Target, the CheW protein from Hyphomicrobiales: MSTELALKSDSASQTTQFVSVHIDKQLFGLPIDSVHEVFVPDSITPVPLAPPEAEGVLNLRGRIVTVVNMRRLLNLPRNEKAGGMAVGVEFKGETYGLLIDEVGEVLTLENANRLPNPSNLDPRWAQISNGVYRLPGVLMVILDVERALSRLTVVA

Starting minibinder: MSERARWYRIYVRMLRLYLRRGRAEGIRAFRREVRAVVGEGNQELIDRLVAEFKRMVDKFERENRQ

The predicted pose of the binder on its target:
Amino acid sequence: MSTELALKSDSASQTTQFVSVHIDKQLFGLPIDSVHEVFVPDSITPVPLAPPEAEGVLNLRGRIVTVVNMRRLLNLPRNEKAGGMAVGVEFKGETYGLLIDEVGEVLTLENANRLPNPSNLDPRWAQISNGVYRLPGVLMVILDVERALSRLTVVA
Amino acid sequence: MSERARWYRIYVRMLRLYLRRGRAEGIRAFRREVRAVVGEGNQELIDRLVAEFKRMVDKFERENRQ
């Protein structure tokens, strides 16, 4: 009994859950442990002299968080659609809201199926990614929060 | 560190101080910081930057009263 339960628990830890999101036409996955919350970012207050990728700040439950415009960070075209979603993540002890186009499903994927970035991956994705999953009909790029946010001029 | 990154950090840090200590303390702290960065002889620039911070705080207050 207990040995089987321990093995099943270890097998469950051999998977990682991801929050899937779209930025432009590319599917990204963020490890769920990196995601503090998902929200609709309204009431964003611009910060004077901020770099273009810093959309502004907002109050998230008593904390000031920087909203990062992921399309601008990745040099992608402006989103023609109104609205959007933000994914709350932590980097260097600060909370950031990653502004993305839409939030998809939570996926549970086997760690053994994670692949390194293919050599032909778009350089924009490769710069912020530490791996991919090949899903039916689509490539999911794993978004490395550390790599992505270390590219912000406001962090250093 | 770029000049934009430096100013961004100043604005955000002072906004956080405003949340903890109130508007008057936040604005006084911001003025001190700006004066230290740009020099006391640049009063016109100091006043302009403080006015920008006040506008940011005003907008933040309006949007976060709901």

Every structure and outcome here is a model's prediction, not an experimental result.

## Variant 1: S2N

If S2N is introduced, does predicted binding go down? No, it holds steady. Binder S2 lies in a loop and only grazes target T153. The larger asparagine rests against that threonine, but the closer fit seems to add little, so the starting design remains the running best.

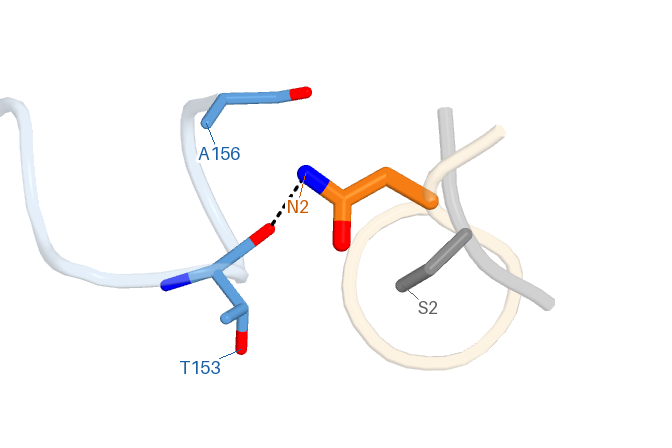
S2N is shown with the old side chain in gray, the new one in orange, and target T153 and A156 in blue. Only one of the repeated predictions is pictured each time, with dashes for its possible hydrogen bonds; the text counts only contacts that most of the models share.

## Variant 2: K59A

What happens to modelled binding with K59A? It stays put. On binder helix 3, lysine lies against target T45 and P46, whereas alanine scarcely reaches T45. Binder R9 meanwhile meets target A156. The lysine's packing appears dispensable here, and the running best is unchanged.

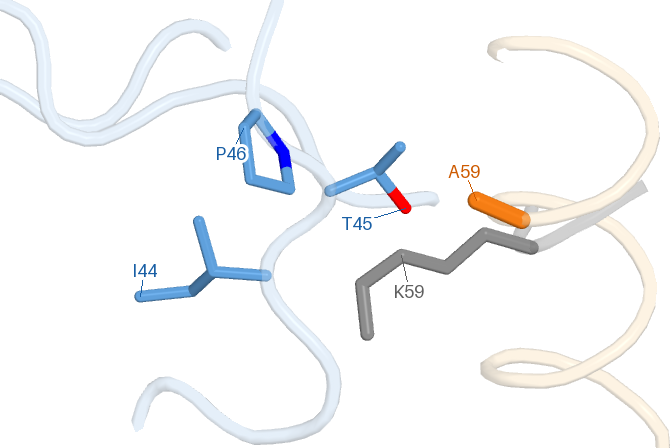
K59A is shown with target I44, T45 and P46.

## Variant 3: R9E

Is R9E a predicted gain, loss or wash? A wash. R9, on binder helix 1, only brushes target V154 and A156, and glutamate makes no lasting contact. Such slight involvement may be why reversing the charge is tolerated. R9 stays.

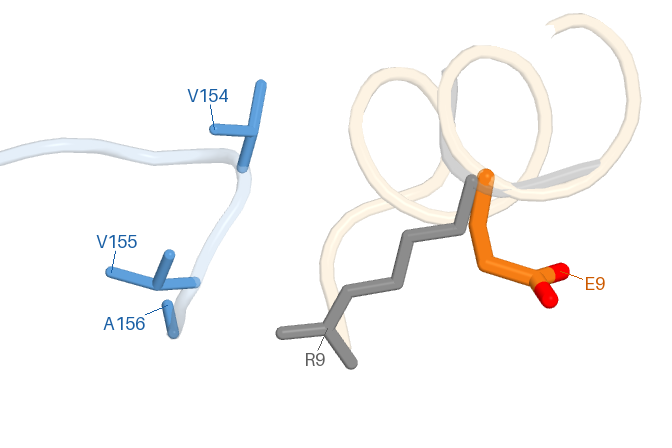
R9E is shown with target V154, V155 and A156.

## Variant 4: N64M

Compared with the running best, does N64M improve predicted binding? Yes, it does, and M64 is carried forward. Both side chains, on binder helix 3, merely skim target N59, so the direct contact does not explain the gain.

Nearby contacts shift, which may contribute. Binder M56 picks up target T45, and binder K59 leaves target P46 and hydrogen-bonds to target S43. Binder E63 loses its packing and backbone hydrogen bond with that serine.

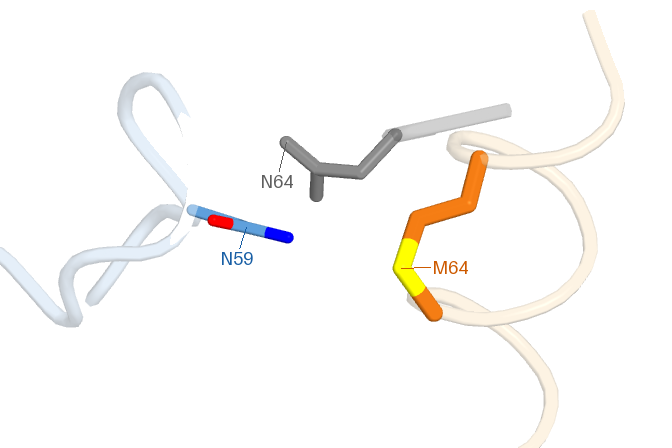
N64M is shown with target N59, the old binder overlaid on the new pose.

## Variant 5: Y8F/R16Q

What does Y8F/R16Q do to computed affinity? It raises it, and both helix 1 replacements are kept. Binder F8 lacks tyrosine's hydroxyl and its hydrogen bond to target T66, but the ring still sits against target V47, A50, A54, T66 and V154.

At binder position 16, glutamine keeps the packing against target I64 and trades arginine's salt bridge with target E94 for hydrogen bonds to the target backbone at G62 and I64. Binder L19 gains target N59 and G62, while binder R4 loses target P51. A nonpolar ring plausibly suits the greasy patch, and an amide the exposed backbone, but neither replacement can be credited alone.

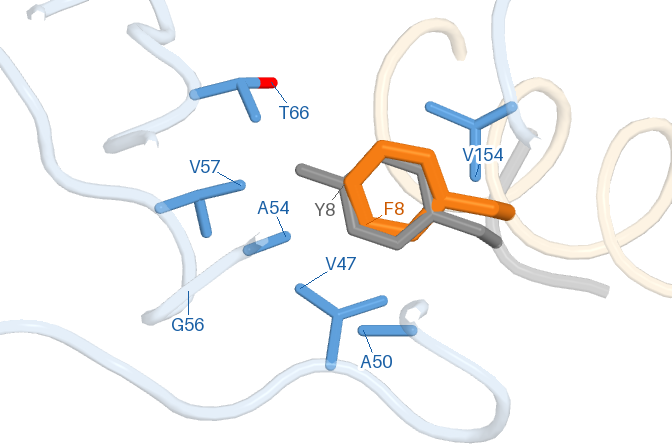
Y8F is shown with target residues including V47, A50, A54, T66 and V154.

## Variant 6: A5T/K59N

Does A5T/K59N bring predicted binding down? Yes, it drops, and neither replacement is kept. On binder helix 1, threonine retains alanine's contact with target V154, and also touches target T153 and hydrogen-bonds to its backbone. Binder N59 hydrogen-bonds to target T45, where lysine packs. Binder F60 and E63 gain packing against target V57 and S43, respectively.

The new hydrogen bonds may not repay the cost of stripping water from polar groups, though the two replacements' effects cannot be separated.

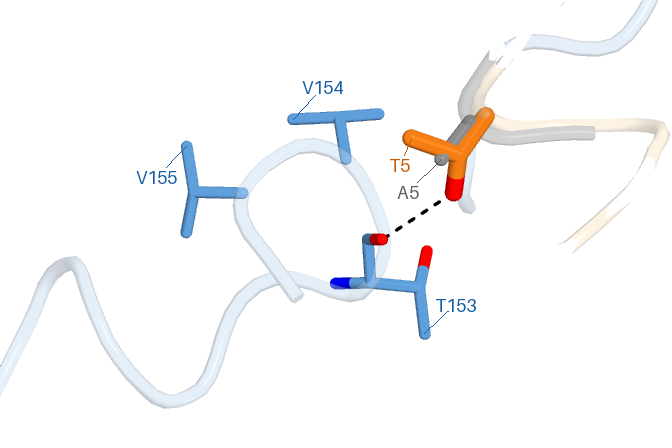
A5T is shown with target T153, V154 and V155.

## Variant 7: L49H

Does L49H in the binder come out as a gain, a loss or a wash? A predicted gain, and H49 joins the running best. The helix 3 leucine has no stable target contact, and histidine only grazes the target's own L49. Binder F60 also gains target L58, so the benefit may be indirect.

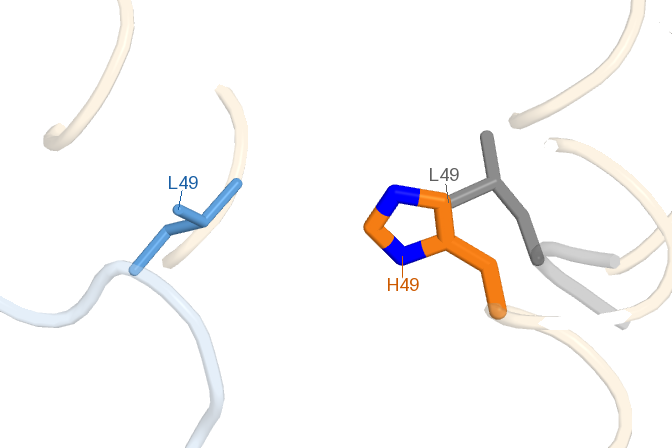
The binder's L49H is shown with target L49.

## Variant 8: Y11F

Is the Y11F variant expected to bind better than the running best? No, predicted binding declines, so Y11 stays. Either ring on binder helix 1 lies against target V47 and P48. The hydroxyl is the only chemical difference and so appears to matter, although the contacts do not show why.

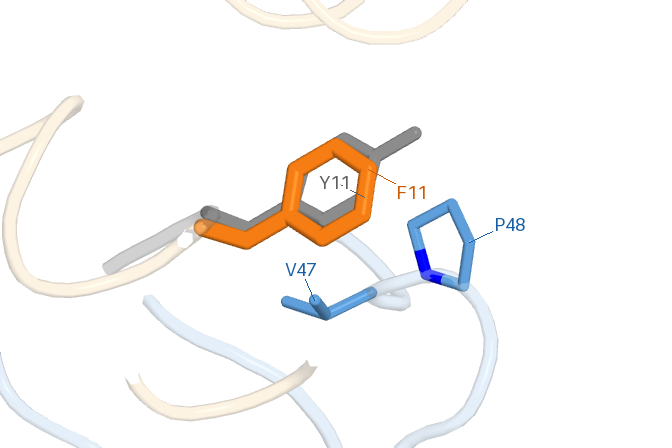
Y11F is shown with target V47 and P48.

## Variant 9: A29L

How does A29L affect modelled affinity? Not meaningfully. Neither alanine nor leucine at this spot on binder helix 2 keeps in contact with the target, so the added bulk presumably has nothing to grip. A29 remains.

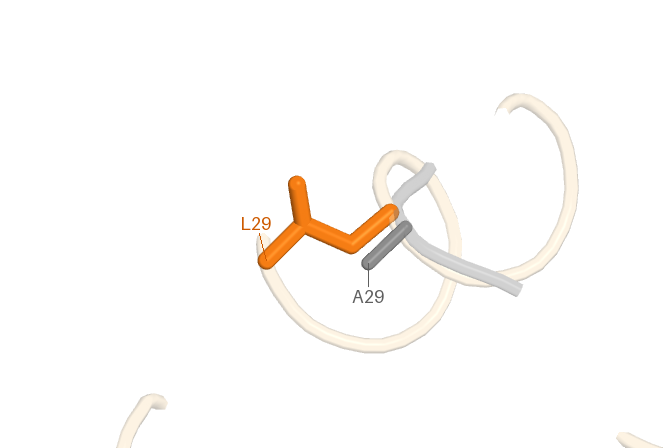
A29L is shown, with no target residue near enough to draw.

## Variant 10: H49S

With H49S, does computed binding fall? No, it holds level, and H49 is retained. Serine gives up histidine's faint contact with target L49 at no evident cost. This suggests that the earlier gain at binder position 49 owes more to replacing leucine with a polar residue than to histidine itself.

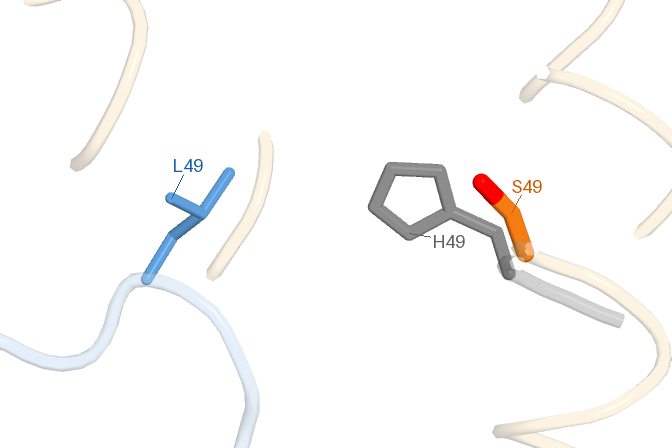
H49S is shown with target L49.

## Variant 11: M56I

What becomes of predicted binding with M56I? It stays about the same. Methionine on binder helix 3 spans target T45, V47 and P48, while the shorter, branched isoleucine reaches only T45. Binder F8 also loses target A54. These lost contacts seem to carry little weight, and the running best keeps M56.

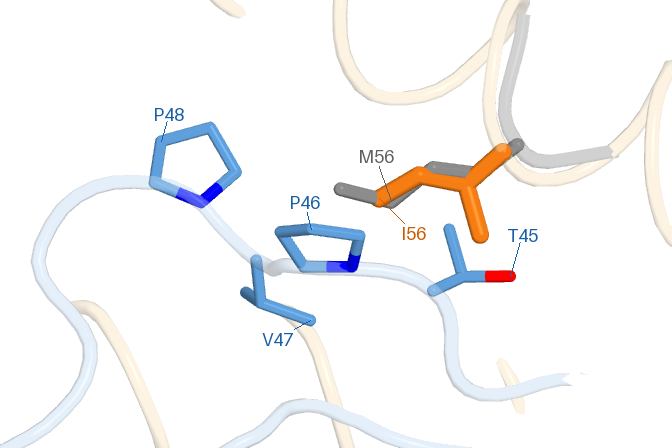
M56I is shown with target T45, P46, V47 and P48.

## Variant 12: W7I

For W7I, is the prediction a gain, a loss or a wash? A large gain, and I7 is carried forward. Both tryptophan and isoleucine on binder helix 1 press against target L49. Binder F8 now meets that leucine too, while losing target A54 and T66, and binder R4 loses its hydrogen bond to the backbone of target A50.

A compact aliphatic side chain may let the helix settle better against this target loop, though the contacts alone do not account for the size of the gain.

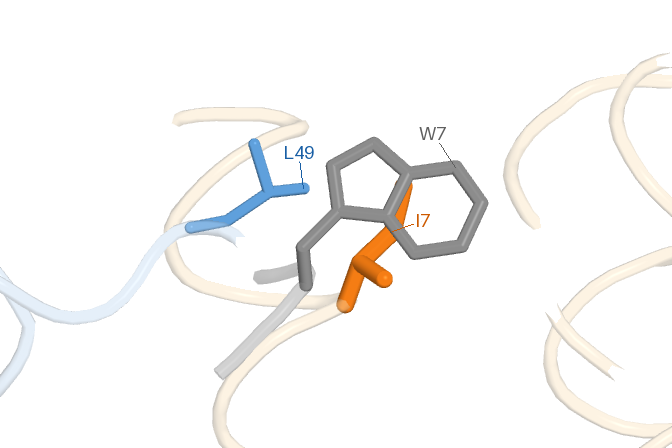
W7I is shown with target L49.

## Variant 13: F8W

Does F8W improve on the running best's modelled binding? No, it is on a par, and F8 stays. Both rings contact target V47, L49, A50 and P51; tryptophan adds target A54 and T66 but loses V154. Binder V12 gains target V57, while binder A5 loses target V154 and binder L19 loses target N59. The larger ring seems to redistribute packing without improving it.

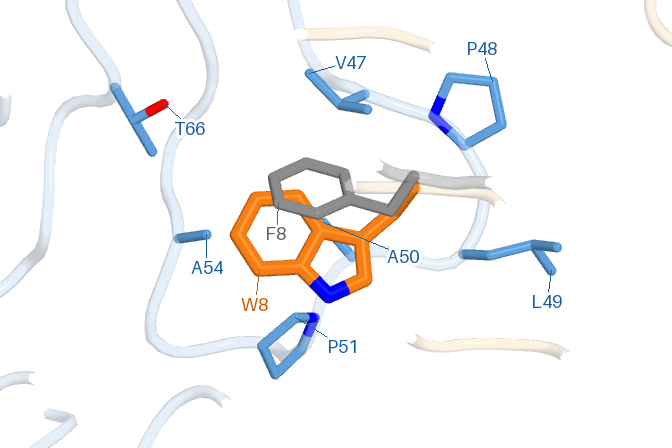
F8W is shown with target residues including V47, L49, A50, P51, A54 and T66.

## Variant 14: V12I

What does V12I do to predicted affinity? Nothing of note. Valine on binder helix 1 lightly touches target V57, I64, T66 and E94, whereas isoleucine, one carbon larger, settles against target V47. There is apparently room for either, and V12 remains.

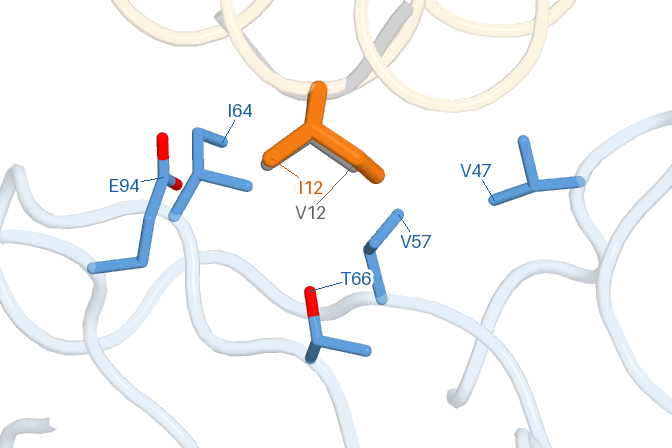
V12I is shown with target V47, V57, I64, T66 and E94.

## Variant 15: M1V

Does M1V lower expected binding? No, it holds steady, and M1 stays. In the binder's opening loop, methionine skims target V154 and valine skims target A156. Both contacts are probably too slight to matter.

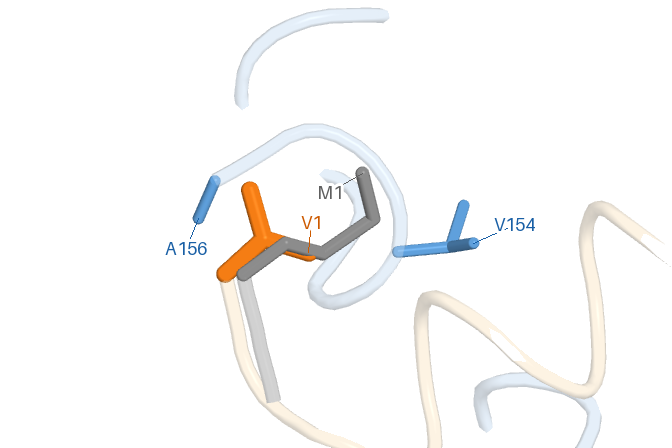
M1V is shown with target V154 and A156.

## Variant 16: L19P/E63V

What happens to computed binding with L19P/E63V? It decreases, and neither replacement is kept. On binder helix 1, leucine covers target N59, G62 and I64, while proline holds no contact. On helix 3, valine exchanges glutamate's hydrogen bond to target S43 for packing against target N59.

Binder F8 and F60 gain target A54 and T45, respectively. However, binder R13 loses its salt bridge with target E94, binder L15 leaves target I64, and binder Q16 loses its bond to the backbone of target G62. Proline cannot donate a backbone hydrogen bond and may distort helix 1, but no variant separates its effect from valine's.

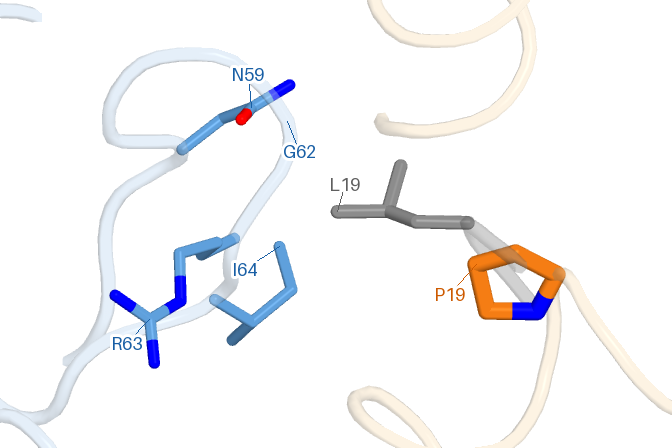
L19P is shown with target N59, G62, R63 and I64.

## What this target wants

The best design overall carries W7I/Y8F/R16Q/L49H/N64M and is predicted to bind far better than the start.

Final sequence: MSERARIFRIYVRMLQLYLRRGRAEGIRAFRREVRAVVGEGNQELIDRHVAEFKRMVDKFEREMRQ

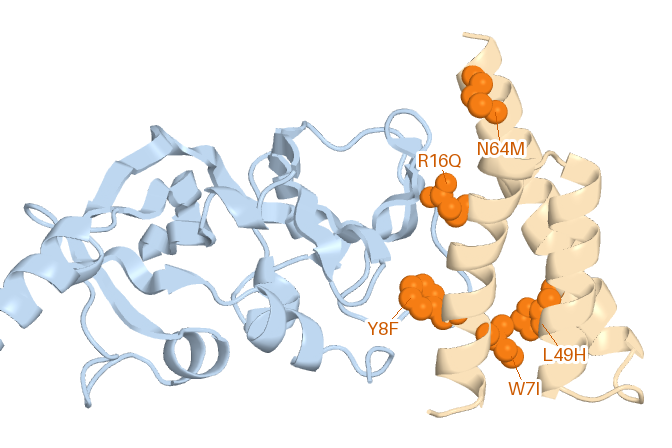
The final complex is shown with the target in pale blue, the binder in pale orange, and side chains that differ from the start as orange spheres.

The predictions favor hydrophobic packing along target V47 to P51. In the binder, that means isoleucine over tryptophan at position 7, an aromatic ring at 8, and tyrosine over phenylalanine at 11. Around target N59, G62 and I64, the favored design packs binder L15, L19 and F60, with binder Q16 hydrogen-bonding to the target backbone, although Q16 is introduced only together with F8.

The predictions also prefer methionine to asparagine at binder position 64 and a polar residue to leucine at 49, for reasons the direct contacts leave unclear. Binder positions 1, 2, 9, 12, 29, 56 and 59 tolerate the single replacements tried. The predictions argue against removing the Y11 hydroxyl, against the A5T/K59N pair, and against L19P/E63V, which puts a proline in an interface helix.